Researcher: The target is DNA sulfur modification protein DndE from Aquificae: MKFNRIILDKKISQKLFILKGRTGLTPNILCRFGLILSLKDPTVPDPKWYKQDGQELMRHVLLGDLDTILICLFKQRAYRDGVNLKDEKLLLELFRAHINRGAELLYNRIKNLSSIKELIDL

The starting nanobody is: QVQLVESGGGLVQAGGSLRLSCVVSGSTFNTLAIGWYRQAPGKQRELVAAIFSDGDTIYVDSVKGRFTISKDNAKKTVYLQMNSLKPEDTADYFCNLEPKTGDYPDVWGQGTQVTVSS

Folding the sequences together gives this model.
């Protein structure tokens, strides 16, 4: 899957800024935890719910050393959802939707740093 | 290249007021938001309030109605007006700048102490 950056929805960037205060974690790290939550959620996020008017995250910042694993997990979910894995445009749209929805799910669950530890133990 | 300098902290009686200032030096082109955080002894740092480049503001529940964040673009300064101060507001207060592009590090000031005596 080919892309250089993700631009978040502004409302999601606001939630990540709040989460940074609660957790001490940066938006890129928070997005990784959020992505996992979104991939476990049985519903498919709708790309049309999220604008691209927030913070920009370069791919190497967003995914880091976990790039291969996270992309593989996303593609496995997309395959199970019936997405044609050769449709690169749709894959990228769904990946952005999962990133945004994941941050929203994380925001709704996280109240402090100990809440992060509980999510890791899931 | 961007630096933040806080001022305006001090000792104040409960029910009193203080205004904190965060002066931004350098370019503000790559700014998503400027926020005030606080850290009391033995506690985790928490967001207090933030103002986004488009003017939107957020507040945590414990300060709503008592604290007001604002900015003066000509002076490159973000203010936190703190009214009806309580002993629970005692903390080190830090200014933070979150960049629009997350491949740049955020920026922190060195902090200013606020002490509210009963």
């Amino acid at each position: 899957m080919k892309f250089n950056r993700i631009i978040l929805d502004k409302k999601i960037s606001q939630k990540l800024f709040i989460l940074k205060g609660r957790t001490g974690l940066t938006p890129n790290i928070l997005c990784r935890f959020g992505l996992i939550l979104s991939l476990k959620d049985p519903t498919v996020p709708d790309p049309k719910w999220y604008k691209q008017d927030g913070q920009e995250l370069m791919r190497h910042v967003l995914l880091g050393d976990l790039d291969t694993i996270l992309i593989c997990l996303f593609k496995q979910r997309a395959y199970r959802d019936g997405v044609n894995l050769k449709d690169e445009k749709l894959l990228l749209e769904l990946f952005r939707a999962h990133i945004n929805r994941g941050a929203e799910l994380l925001y709704n669950r996280i109240k402090n740093l100990s809440s992060i530890k509980e999510l890791i133990d899931l | 290249q961007v630096q933040l300098v806080e001022s305006g902290g001090g000792l104040v009686q409960a029910g009193g007021s203080l205004r904190l200032s965060c002066v931004v030096s350098g370019s503000t082109f790559n700014t998503l938001a400027i926020g005030w955080y606080r850290q009391a002894p033995g506690k985790q740092r928490e967001l207090v309030a933030a103002i986004f480049s488009d003017g939107d503001t957020i507040y945590v529940d414990s300060v709503k109605g008592r604290f007001t964040i604002s900015k003066d673009n000509a002076k490159k300064t973000v203010y936190l007006q703190m009214n009806s101060l309580k002993p629970e507001d005692t903390a080190d207060y830090f200014c933070n700048l979150e960049p629009k592009t997350g491949d740049y590090p955020d920026v922190w000031g060195q902090g200013t102490q606020v002490t509210v005596s009963s």

Modeller: All structures and mutation effects here come from computational prediction, not measurement.

Researcher: With each chain numbered sequentially, the first step makes binder mutations L32->A in CDR1 and D106->E in CDR3. L32 rests against target Q55, and D106 forms a salt bridge with target K20. What happens?

Modeller: The pair is computed to be unfavorable. Both contacts persist and E106 reaches target T26, but binder P99 loses its backbone hydrogen bond to Q55. That loss may matter, though neither mutation can be blamed individually.

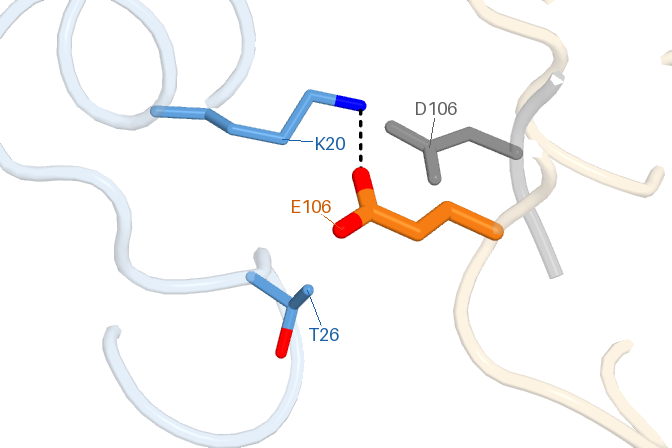
D106->E beside target K20 and T26, with the old side chain gray, the new one orange and target residues blue. Here and below, any dashes link polar atoms that lie close in one sampled model; the text counts only contacts that most of the models share.

Researcher: E98 in CDR3 touches target F17, pairs with K20 and hydrogen-bonds to Q55. What about E98->R?

Modeller: It is computed to be strongly unfavorable. No reliable pose emerges, plausibly because a positive side chain now faces the target's lysine.

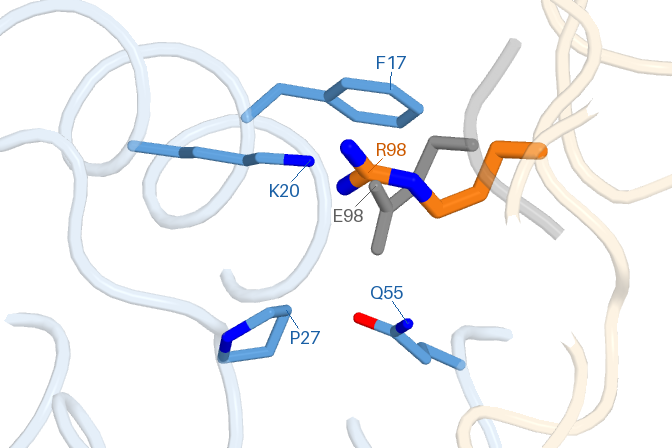
E98->R with target F17, K20, P27 and Q55.

Researcher: And P99->L, where the CDR3 backbone bonds to target Q55?

Modeller: That comes out essentially neutral and is not kept. The bond survives, which may explain the tolerance in this setting.

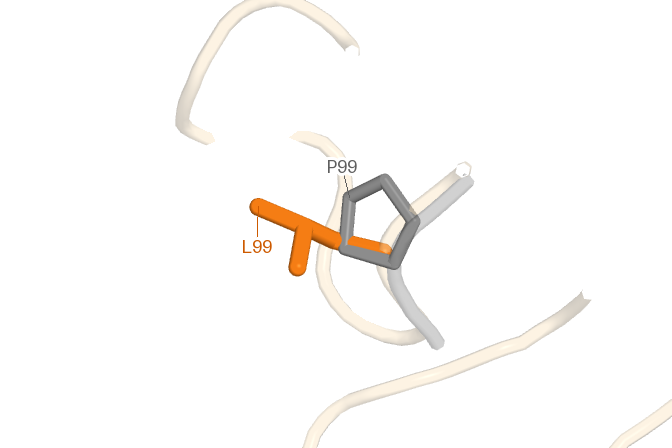
P99->L, with no target residue near enough to draw.

Researcher: Next come K100->L and P105->R in CDR3. K100 shares a backbone hydrogen bond with target E56, while P105 has no consistent contact.

Modeller: Together they are computed to be favorable, and both enter the running best. L100 keeps the bond and lies against target G54 and Q55, while R105 finds no steady partner. The added packing may outweigh contacts lost at target K10, F17 and I18, but the mutations' contributions cannot be separated.

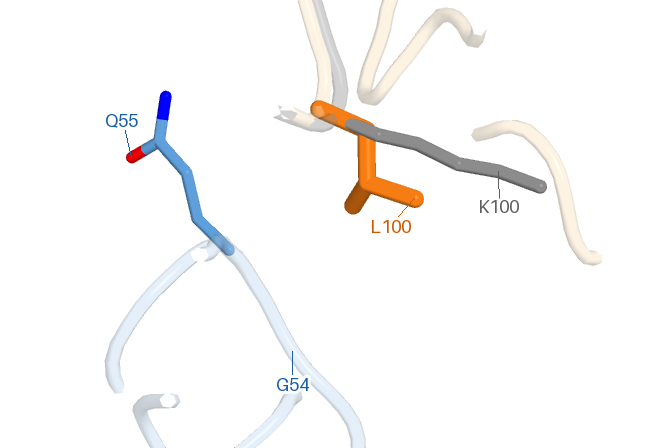
K100->L beside target G54 and Q55.

Researcher: On that design, how does D106->E fare alone, at the salt bridge to target K20?

Modeller: It is computed to be favorable and is carried forward. The bridge remains, binder D103 gains a hydrogen bond to target H60, and binder Y104 bonds to K20 and touches target T26. The longer acid may let the loop settle better. The earlier setback could therefore reflect L32->A or the different loop sequence.

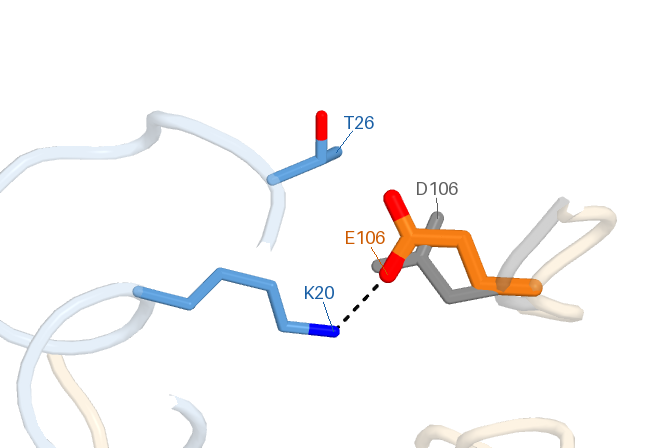
D106->E near target K20 and T26.

Researcher: What does P99->L do now, with proline's backbone still bonded to target Q55?

Modeller: Here the computed effect is highly unfavorable. L99 only grazes Q55, binder E98 loses its bond to that residue, and binder L100 loses its bond to target E56. The altered loop may depend on proline's rigidity in a way the original does not.

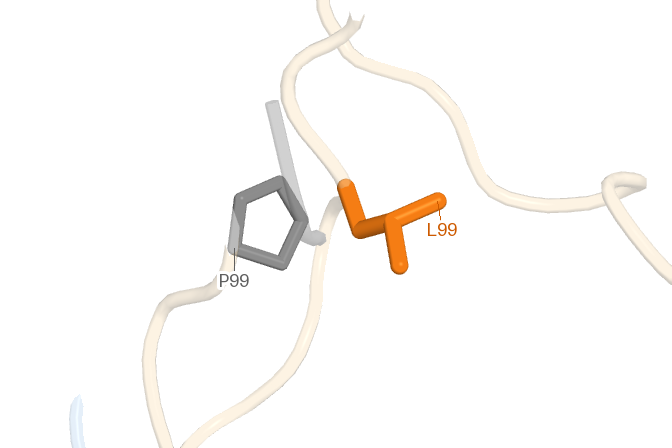
P99->L in the running best, with no target residue close enough to show.

Researcher: Take L100->G with Y104->D. L100 pairs with the backbone of target E56; Y104 bonds to target K20 and lies against T26 and P27.

Modeller: The combination is computed to be strongly unfavorable. G100 retains the backbone bond, but D104 has no stable contact. Losing the ring is a likely cause, and glycine's flexibility could contribute.

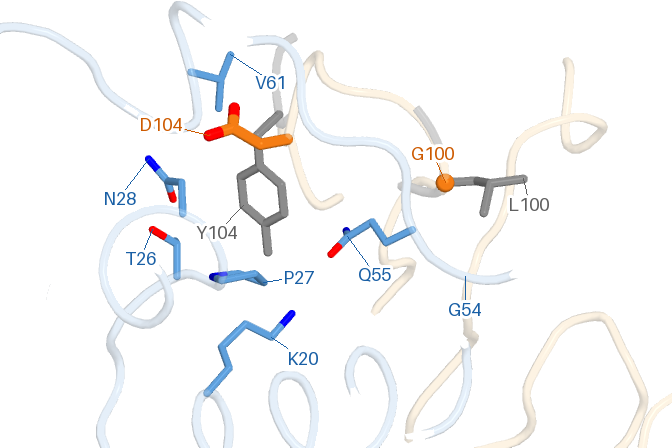
Y104->D and L100->G amid target K20, T26, P27, G54 and Q55.

Researcher: What about G102->F with E106->W? G102 in CDR3 merely brushes target E56, M58 and V61, and E106 pairs with K20.

Modeller: This step is computed to be unfavorable. F102 nestles among target T26, P27, N28, Q55, L57 and V61. However, W106 only leans on K20, and binder N96 loses its hydrogen bond to that lysine. The extra packing apparently cannot replace the polar contacts, although neither mutation is isolated.

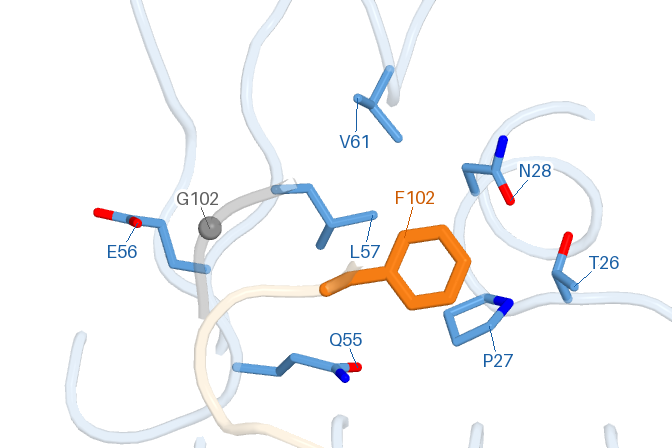
G102->F near target T26, P27, N28 and V61, with the old binder overlaid on the new pose.

Researcher: Then G35->D with Y104->A? G35 in CDR1 skims target F17, while Y104 engages K20, T26 and P27.

Modeller: They are computed to be very unfavorable. The pose shifts, A104 makes no lasting contact, and binder A33, L47 and A50 all leave F17. A charge beside that hydrophobic ring, the missing tyrosine, or both could be responsible.

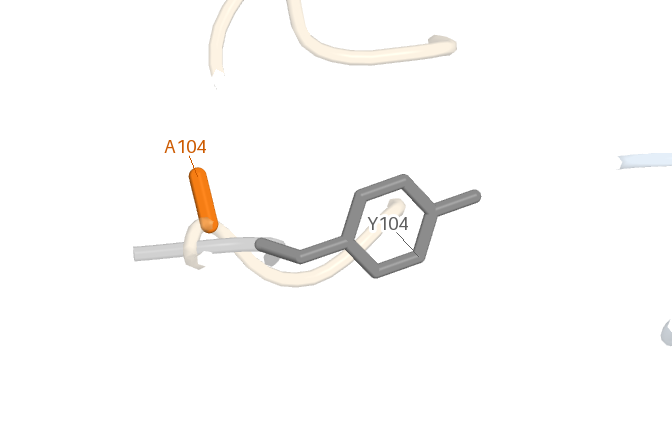
Y104->A, with the old binder overlaid on the new pose and no target residue near enough to draw.

Researcher: How does L100->Q fare, given that leucine's bond to target E56 runs through the backbone?

Modeller: It is computed to be strongly unfavorable. Q100 keeps that bond and adds one to the backbone of target G54, yet binder D103 and Y104 lose their bonds to target H60 and K20. The new bond may draw the loop out of position.

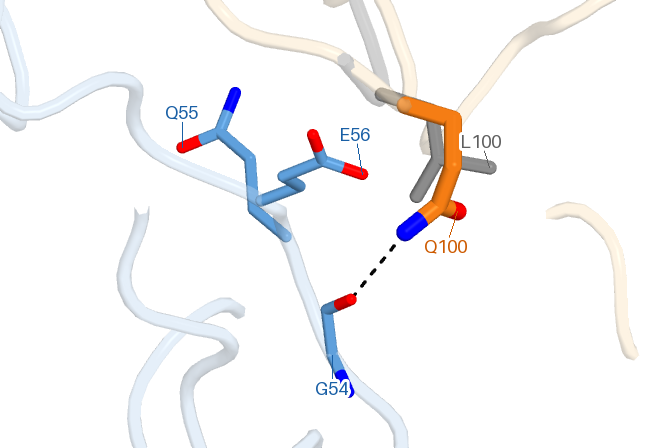
L100->Q beside target G54, Q55 and E56.

Researcher: And Y104->D alone, replacing the ring that meets target K20, T26 and P27?

Modeller: The computed result is highly unfavorable, even with L100 intact. D104 finds no steady partner, and binder N96, T101 and D103 also lose contacts. This suggests that tyrosine supports the surrounding loop as well as touching the target.

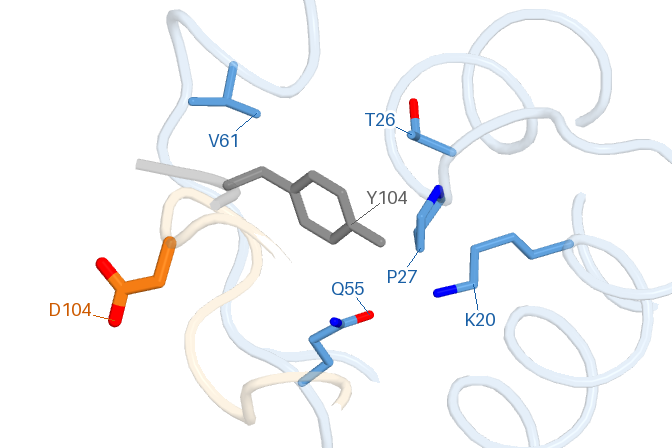
Y104->D with target K20, T26, P27, Q55 and V61.

Researcher: In CDR2, binder D56 currently hydrogen-bonds to target Q14. What does D56->Y do?

Modeller: It is computed to be favorable and joins the running best. Y56 lies against Q14, with other contacts unchanged. A broad ring probably covers the glutamine better than a short acid, which is costly to shield from water.

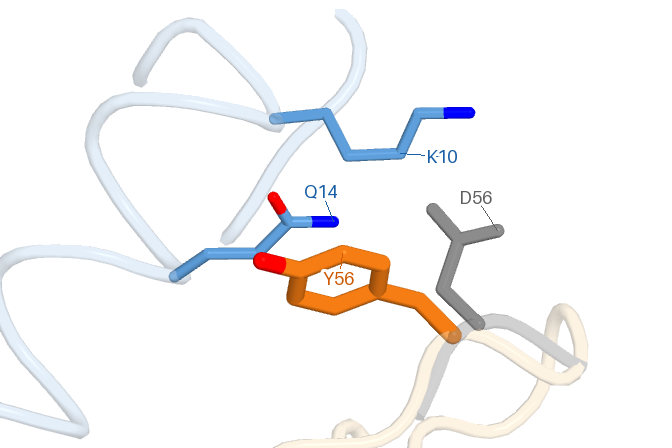
D56->Y near target K10 and Q14.

Researcher: What about G35->T, at the glycine that skims target F17?

Modeller: That is computed to be strongly unfavorable, leaving no dependable pose. There may be too little room for a side chain, which would also fit the step containing G35->D.

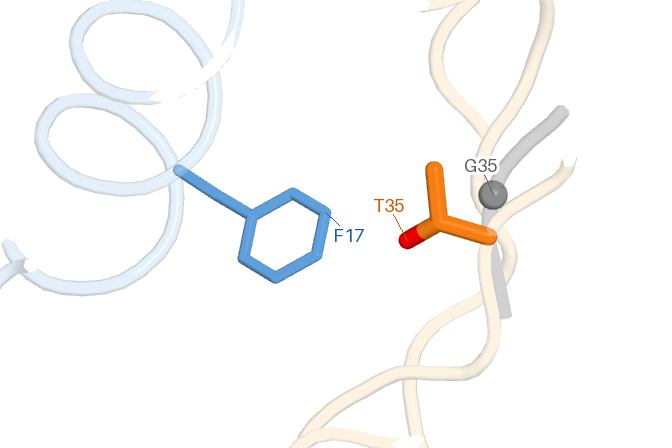
G35->T beside target F17.

Researcher: Consider P99->T with Y104->T. Proline's backbone bonds to target Q55, and tyrosine contacts K20, T26 and P27.

Modeller: The pair is computed to be very unfavorable. T99 loses steady contact, and T104 only brushes target N28, L57 and V61. Reduced loop rigidity and a smaller contact surface may both contribute.

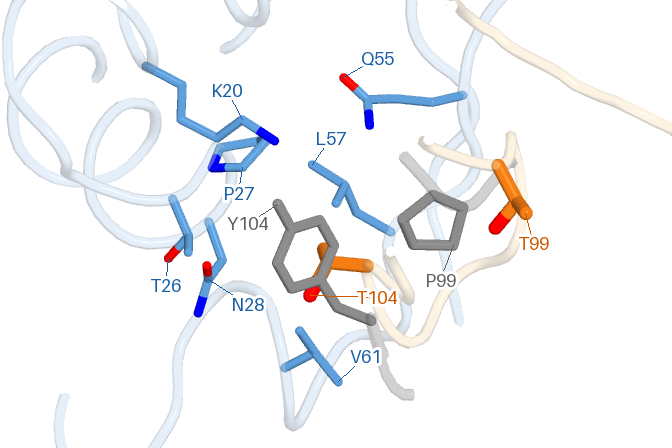
Y104->T and P99->T among target K20, T26, P27, N28 and Q55.

Researcher: Binder L32 rests against target Q55. How does L32->V do?

Modeller: Its computed effect is strongly unfavorable. V32 touches target S13 and Q55, but binder L47 leaves target F17 and binder Y56 leaves Q14. The local contacts do not explain so large an effect; the shorter side chain may change how the nanobody sits.

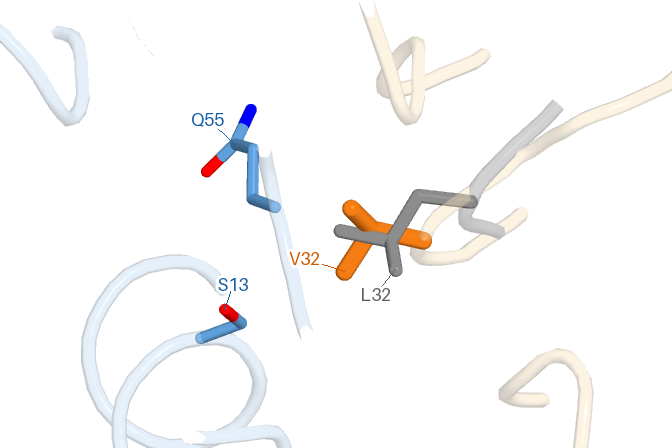
L32->V beside target S13 and Q55.

Researcher: And Y104->L, where tyrosine bonds to target K20 and covers T26 and P27?

Modeller: It is computed to be unfavorable. L104 contacts target P27, N28, Q55, L57 and V61, but its side chain cannot hydrogen-bond to K20. Hydrophobic bulk seems a partial substitute, since the penalty is milder than with aspartate.

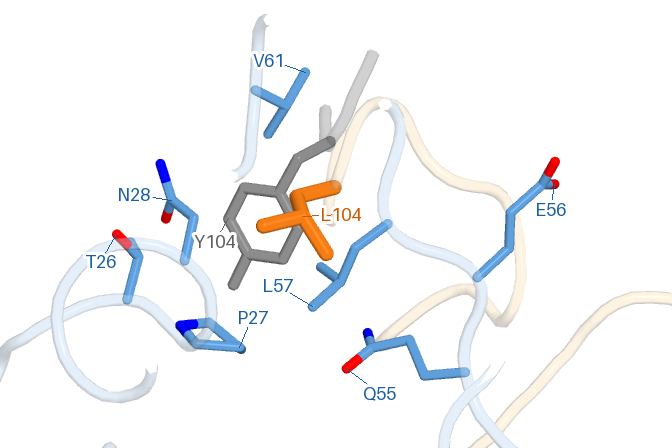
Y104->L among target P27, N28, Q55, L57 and V61.

Researcher: Which design is best overall?

Modeller: The one carrying D56->Y, K100->L, P105->R and D106->E. It is computed to be far more favorable than the start, with a confidently predicted interface: QVQLVESGGGLVQAGGSLRLSCVVSGSTFNTLAIGWYRQAPGKQRELVAAIFSDGYTIYVDSVKGRFTISKDNAKKTVYLQMNSLKPEDTADYFCNLEPLTGDYREVWGQGTQVTVSS

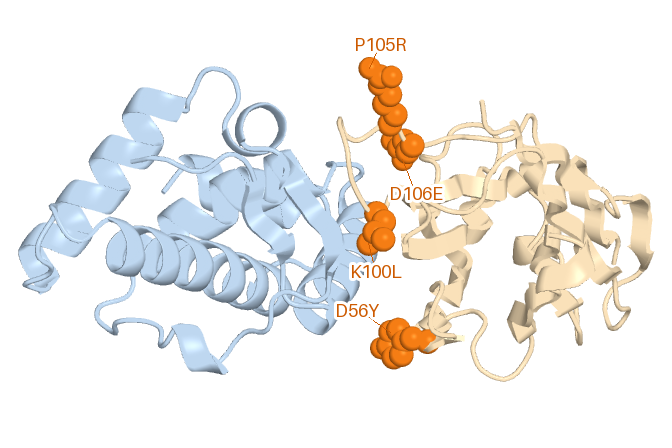
The final complex, with the target pale blue, the binder pale orange and side chains that differ from the start as orange spheres.

Researcher: So what does this target want from a binder?

Modeller: The predictions favor surrounding target K20 with acids at binder 98 and 106, preferably glutamate in this loop, plus hydrogen bonds from N96 and Y104. Tyrosine suits 104 because it also covers target T26 and P27.

Target F17 takes a hydrophobic face made of binder A33, L47, A50, F52 and I58, with glycine at 35. Nearby, binder F52 and Y56 offer rings to target Q14, and binder D54 pairs with target K10. Along target Q55 and E56, the predictions favor binder L32 for packing and P99 and L100 for backbone bonds.

They disfavor a positive charge at 98, added bulk at 35, shorter side chains at 32 or 104, and glutamine at 100. Extra contacts tend not to pay when bonds to K20 are lost, and a mutation's predicted effect can change once its neighbors do.